# Mutating a helical minibinder against a peptidase

The starting design was a 75-residue helical minibinder, modelled against a proline-rich stretch of loop on its target, a peptidase.

Target sequence: MPFGKDGPRVLAAIETVWEVLQESHPELPDVYVIVDRAGARHALAWPENLEPDMRPELPIHQDAIRAGARSTLEAILHVATHALCHVRGISETSNRGMRHNKHFRAVAEELGMKWPEGEPPHPTKGFSPVPLTPEAVNGYGPPAHCPGPLPGRGGPGRGGARRPGGGGQGQVRVSDHPSV

Starting binder sequence: MKSIKEAYGEELKEAFKELQNDPEFKDKIDFDEEDFFLMLEAGTFEKFVKEILKGSSPAIDKALKLWNKWKKENQ

This is the structural model for those sequences.
């Protein structure tokens, strides 16, 4: 189990943040939280045909979790920004998903992040990362317990579905039903 | 020294407008005019051209020429 005795608390805290997001944005689907060890996943893993009882995987990179509650919240909101763009049909990236355009910035700011005044977009990543505001930190709450150091074991701890897709949304429920 | 907008703003606005309408590049221009000036001053527009646009146009050449001129005036 990643993060030792704190693993279940970390996953529950991430789920709690996502549930708060869904209160303000009911079009977001229920999710299945996973710890991403590879760092290659920055968006929900949408099933091809999202059914109401399905849950896309919500990948949160292990390094964001290890860095603490603020870093974890930033990672959650980054994925939520992509997810809102997806359900709204907004094209928020280019360059194979690496470059975040002004539409990504606008949706990120809707979620309580803020691109600094006078800051140029990154030459290749565009408007990413978008920093948290104090309002977002207070409104979502940092995940209740961000992890301490791993005890020197790095085994896999993620499971579940990997297939992206579009479809149903706006239901609030906790599910362990991976999308495949 | 003057900002690049104060020194060359009108010429740069025209170059940016031409770039926004260029069929080859317009879909890659994902920032506004204010961002364009910020990117020029920070040197990140040159990197954007090299890494994202991967090409040239009269508007790009003009923007980079004015940027290089402005940099020399600030040395």

From the binder's second helix, L38 lay against target G118 and P120, while D35 and M39 met P121. From its third helix, T44 and K47 rested on target P123, E51 on T124, F48 on R99, and I52 on N95, R99 and T124. In a binder loop, D30 touched target N101 and formed a salt bridge with R99.

All structures and binding changes here were computed rather than measured, and reflect how a predictive model judged each interface.

## 1. L38→V/F48→H

Binder L38 had covered target G118 and P120, and F48 had leaned on R99. With both replaced, predicted affinity fell sharply, and the mutant could not be placed reliably. Valine has a shorter reach and histidine is smaller and more polar than phenylalanine, so either could have cost hydrophobic contact.

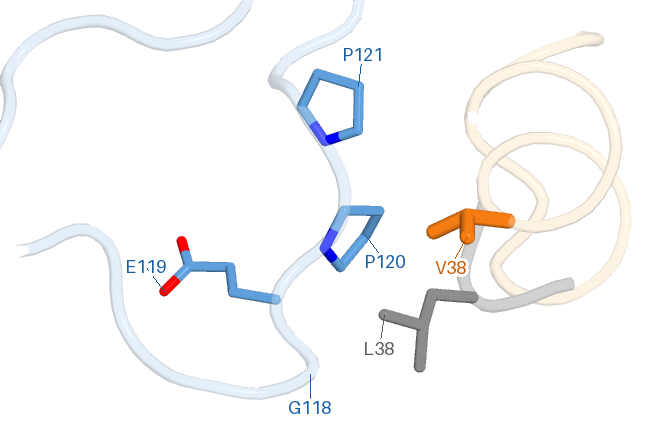
Binder L38→V near target G118 to P121, with the old side chain gray, the new one orange and target residues blue. Dashes in these pictures mark polar contacts in a single prediction; the text goes by what most predictions agree on, which may be fewer bonds.

## 2. A42→Y/F48→A

A42, in the binder's second helix, only grazed target P120, while F48 met R99. This mutant scored far below the starting design, with no dependable binding mode. Tyrosine may have crowded the proline, or alanine may have left a hole where the phenyl ring had been.

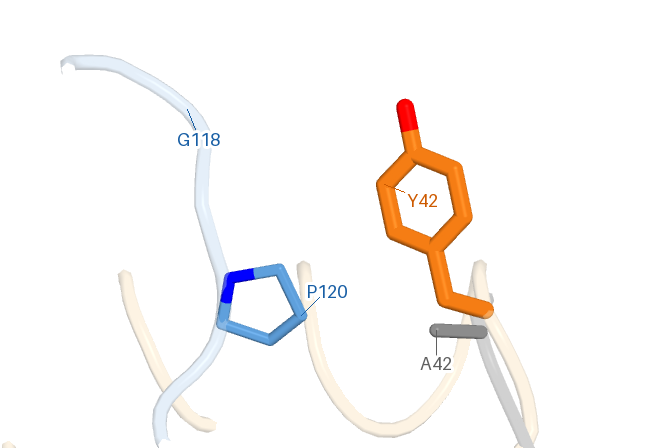
Binder A42→Y near target G118 and P120, laid onto the earlier design's pose.

## 3. D35→G/M39→F

Both binder residues had touched target P121. The pair came out far behind in the prediction, and its position on the target was uncertain. Glycine removes a side chain and tends to loosen a helix, while a rigid ring may fit less readily than flexible methionine.

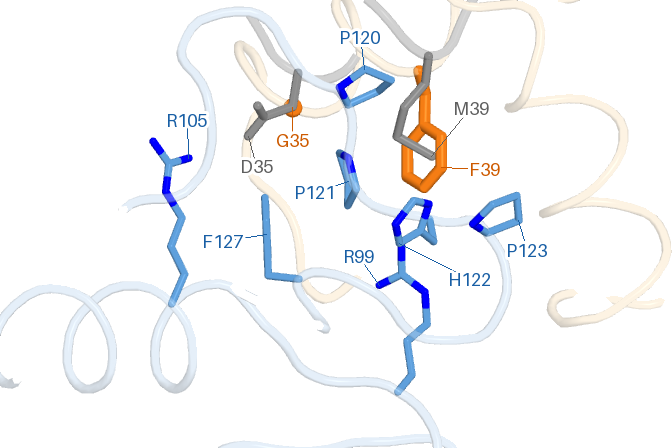
Binder D35→G/M39→F, with target R99, R105, P120 to P123 and F127.

## 4. T44→Q/E51→N

In the binder's third helix, T44 had contacted target P123 and E51 had contacted T124. Predicted affinity dropped steeply, and no convincing complex emerged. A longer polar side chain may have suited the proline poorly, and asparagine is both shorter than glutamate and less comfortable in a helix.

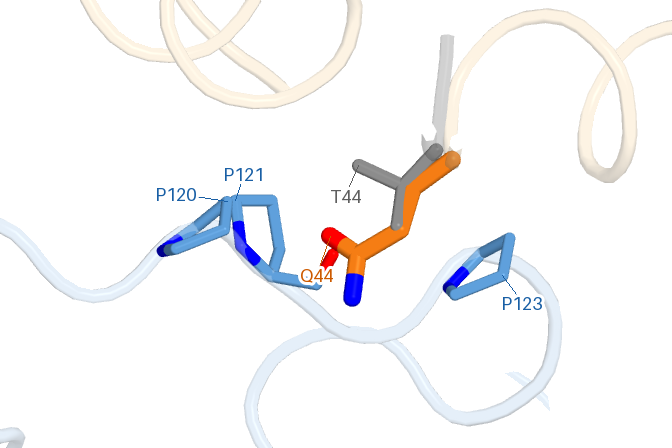
Binder T44→Q beside target P120, P121 and P123.

## 5. M39→E/F48→V

These mutations replaced the binder's methionine against target P121 and its phenylalanine against R99. The prediction put the mutant far behind, without settling on a pose. A charge beside a proline ring and the loss of an aromatic face beside arginine were both plausible causes.

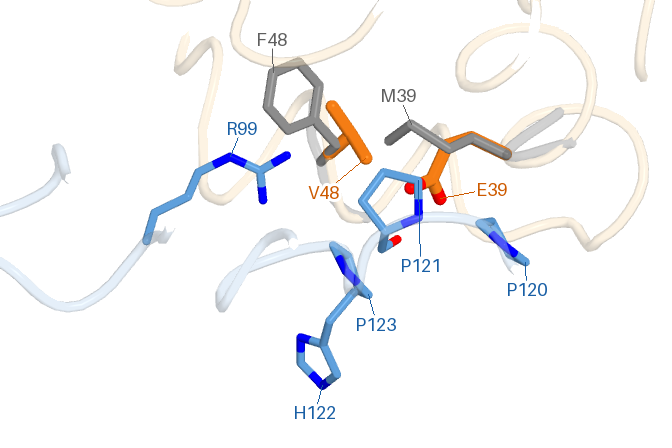
Binder M39→E/F48→V near target R99 and P120 to P123, laid onto the earlier design's pose.

## 6. K28→L/T44→V

K28, in a binder loop, had no persistent contact with the target, and T44 sat on target P123. Predicted affinity rose, making this the best design so far, and both mutations were carried forward.

V44 touched target P120 as well as P123, although binder D35 lost its contact with P121. Valine keeps threonine's branched shape but trades the hydroxyl for a methyl, which should suit nonpolar proline rings. L28 still made no lasting contact, so valine offered the more visible explanation, though it was not tested alone.

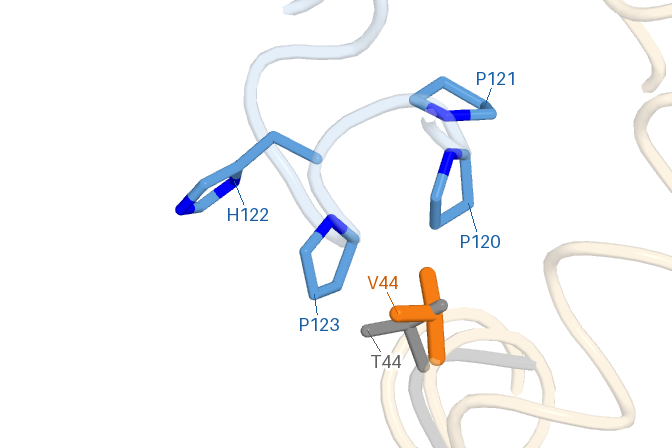
Binder T44→V beside target P120 to P123.

## 7. F31→Q/F48→P

In the best design so far, the binder's loop residue F31 lay against target F127, and F48 remained on R99. Replacing both sent predicted affinity far down and left the docking unresolved. Glutamine gave up an aromatic pairing, and proline probably disturbed the third helix as well as removing its ring.

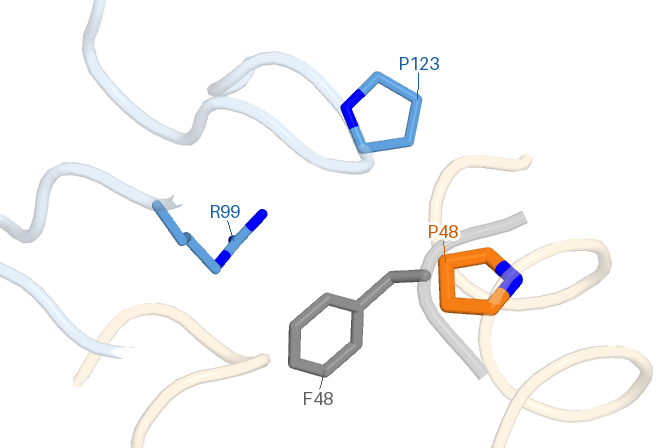
Binder F48→P near target R99 and P123, laid onto the earlier design's pose.

## 8. M39→D

Binder M39, which rested on target P121, was changed on its own. The mutant scored far below the best design so far and had no reliable placement. Proline offers a carboxylate no hydrogen-bond donor, so aspartate probably lost a nonpolar contact and gained nothing. The earlier mutants with glutamate or phenylalanine here were also consistent with a need for a flexible hydrophobic side chain.

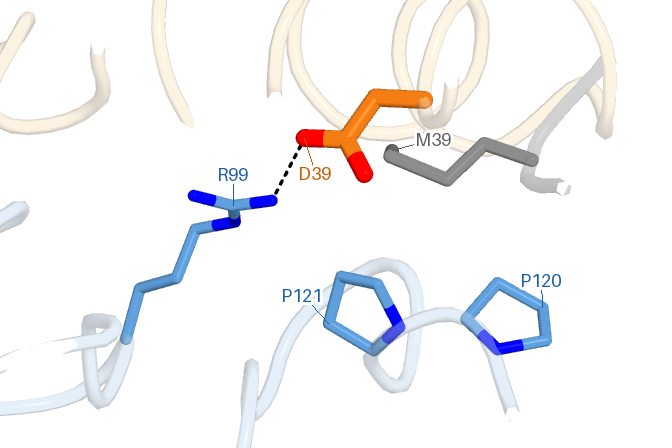
Binder M39→D with target R99, P120 and P121.

## 9. V44→W

Binder V44 had nestled against target P120 and P123. With tryptophan there, predicted affinity fell a long way. Yet the indole reached across target P120, P121, H122 and P123, and binder F31 and D35 both picked up P121. The added contacts did not explain the loss, though so large a ring may have forced a poorer overall fit.

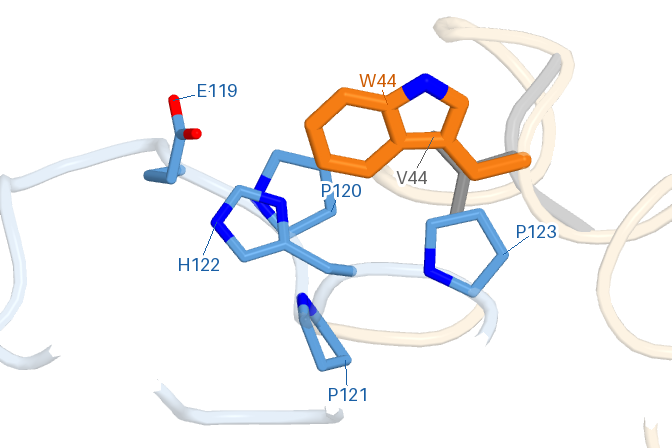
Binder V44→W beside target E119 to P123.

## 10. F31→Y/D35→N

Binder F31 and D35 both touched target F127, and D35 also formed a salt bridge with R105. This mutant came out behind in the prediction. Y31 and N35 stayed on F127, and N35 added P121, but the salt bridge was gone. Losing that charge pair was the likeliest cause, although the tyrosine hydroxyl may have contributed.

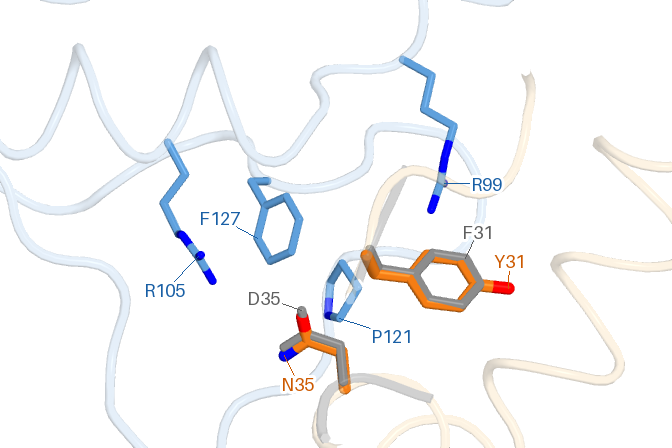
Binder F31→Y/D35→N with target R99, R105, P121 and F127.

## 11. D30→E/D35→L

Binder D30 touched target N101, paired its charge with R99 and made a backbone-to-backbone hydrogen bond with K102, while D35 engaged R105 and F127. Predicted affinity plunged, and the model found no trustworthy arrangement. Leucine could not keep the R105 salt bridge, and glutamate's extra methylene may have misplaced the charge facing R99.

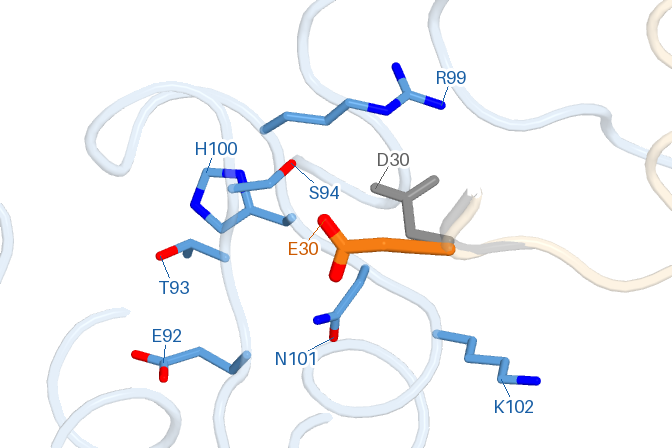
Binder D30→E near target E92 to S94 and R99 to K102, laid onto the earlier design's pose.

## 12. K47→E/L66→A

Binder K47 had lain on target P123, whereas L66, in the fourth helix, had no regular contact with the target. The mutant came out ahead in the prediction and became the best design so far, with both mutations kept.

E47 still met P123, and A66 stayed off the interface. Binder D35 regained target P121 while V44 lost P120. These shifts did not clearly explain the gain. A more negative binder might suit a site containing R99, K102 and R105, but an indirect effect of A66 was also possible.

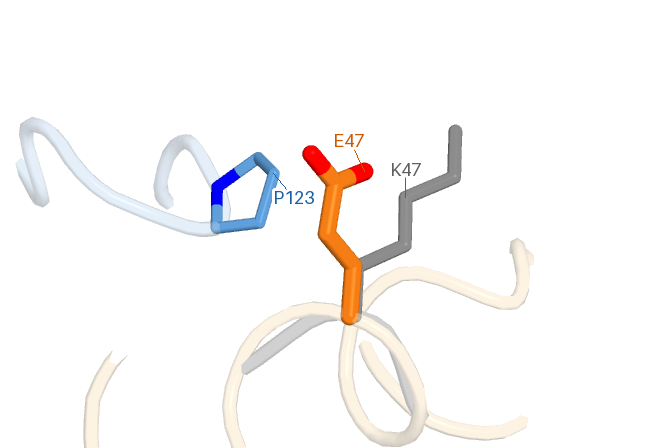
Binder K47→E beside target P123.

## 13. V44→N

At this stage binder V44 contacted target P123. Asparagine in its place lowered predicted affinity. N44 kept that contact and added a hydrogen bond to the backbone of target P121, which presumably did not repay the cost of drawing an amide out of water. As with tryptophan, an extra interaction was no guarantee of a better predicted interface.

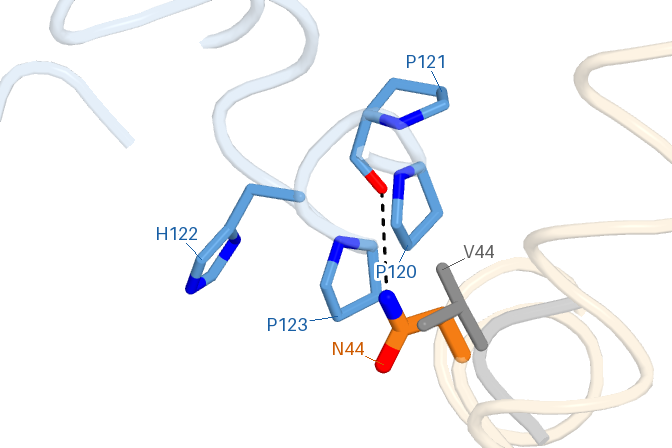
Binder V44→N beside target P120 to P123.

## 14. V44→N/E51→K

The same substitution of binder V44, on target P123, was joined by a charge reversal at E51, on T124. The pair scored below the best design so far. N44 again touched P123 and bonded to the P121 backbone, and K51 kept T124. Asparagine alone had already caused a drop of broadly this size, so lysine brought no rescue and no obvious further penalty.

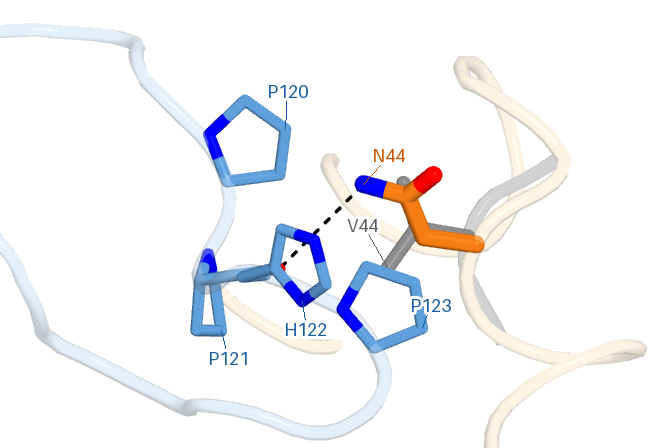
Binder V44→N in the double mutant, beside target P120 to P123.

## 15. L28→Y/D30→W

Binder L28 now brushed target S94, and D30 held its contacts with R99, N101 and K102. Putting aromatics at both loop positions cut predicted affinity drastically, leaving the pose in doubt. Tryptophan could not form the R99 salt bridge, and either ring may have crowded the loop.

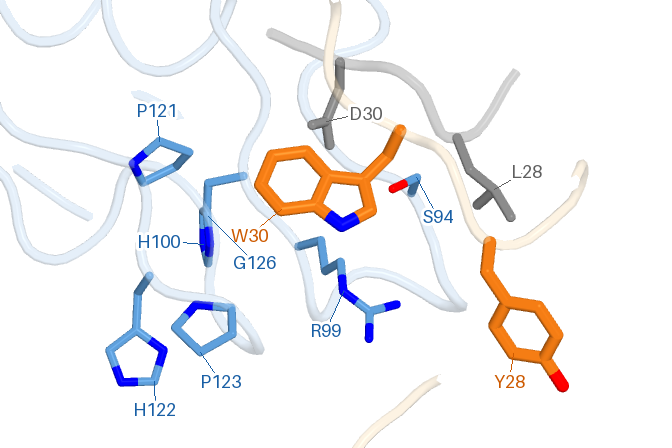
Binder L28→Y/D30→W with target S94, R99, H100, P121 to P123 and G126.

## 16. V44→M

Binder V44, against target P123, was exchanged for a longer, unbranched hydrophobic residue. The result was far behind in the prediction. M44 reached both P120 and P123, but binder F31 and D35 lost target F127, and the salt bridge from D35 to R105 broke. The extra length probably shifted the binder, suggesting that size mattered here as well as hydrophobicity.

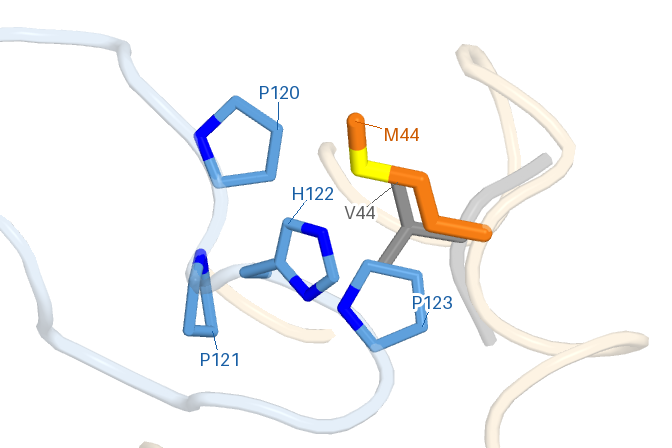
Binder V44→M beside target P120 to P123.

## 17. I52→V

In the best design so far, binder I52 touched target T124. Trimming it by one carbon raised predicted affinity, and the mutation was kept. V52 retained T124, while elsewhere binder L28 now met target N95, D30 hydrogen-bonded to S94, and V44 again reached P120. The smaller side chain may have let the binder settle closer.

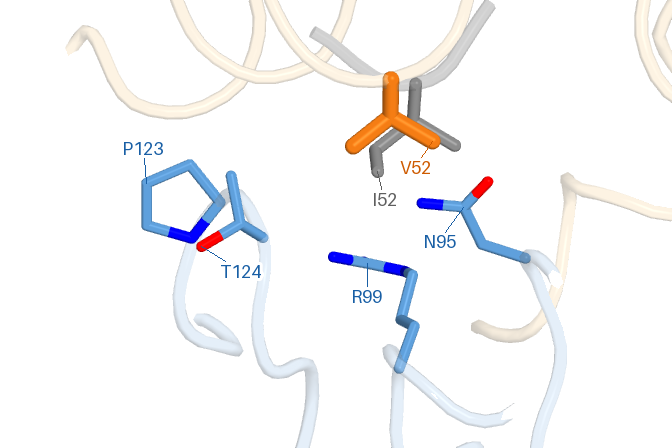
Binder I52→V with target N95, R99, P123 and T124.

## The final design and the target's preferences

The best design overall carried K28→L/T44→V/K47→E/I52→V/L66→A. It scored far above the starting design, and its interface was predicted with confidence.

Final binder sequence: MKSIKEAYGEELKEAFKELQNDPEFKDLIDFDEEDFFLMLEAGVFEEFVKEVLKGSSPAIDKALKAWNKWKKENQ

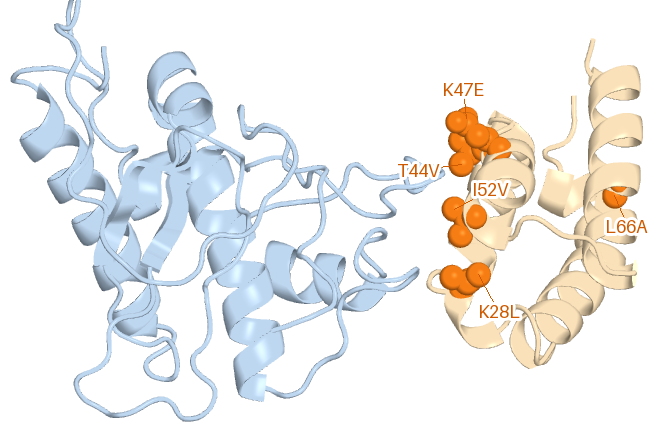
The final complex, with the target pale blue, the binder pale orange and side chains that differ from the start as orange spheres.

Along the target's prolines, the predictions favored closely fitted nonpolar side chains: binder L38 on G118 and P120, M39 on P121, and V44 on P120 and P123. The evidence was clearest at position 44, where valine beat both bulkier residues and polar asparagine, and at 39, where aspartate alone was very costly. Against target T124, valine was preferred to isoleucine at binder position 52.

Around the target's arginines, the predictions favored short acids, with binder D30 paired to R99 and D35 to R105. They also favored keeping binder F48 against R99 and F31 against F127. These positions were only ever changed in pairs, so their individual weights remained uncertain, as did the separate benefits of binder L28, E47 and A66.

The changes to avoid, by these predictions, were a charge at binder position 39, extra bulk or polarity at 44, and probably any loss of the salt bridges or the F48 ring. The modelled site favored a compact fit that preserved those interactions over side chains that simply touched more of the target.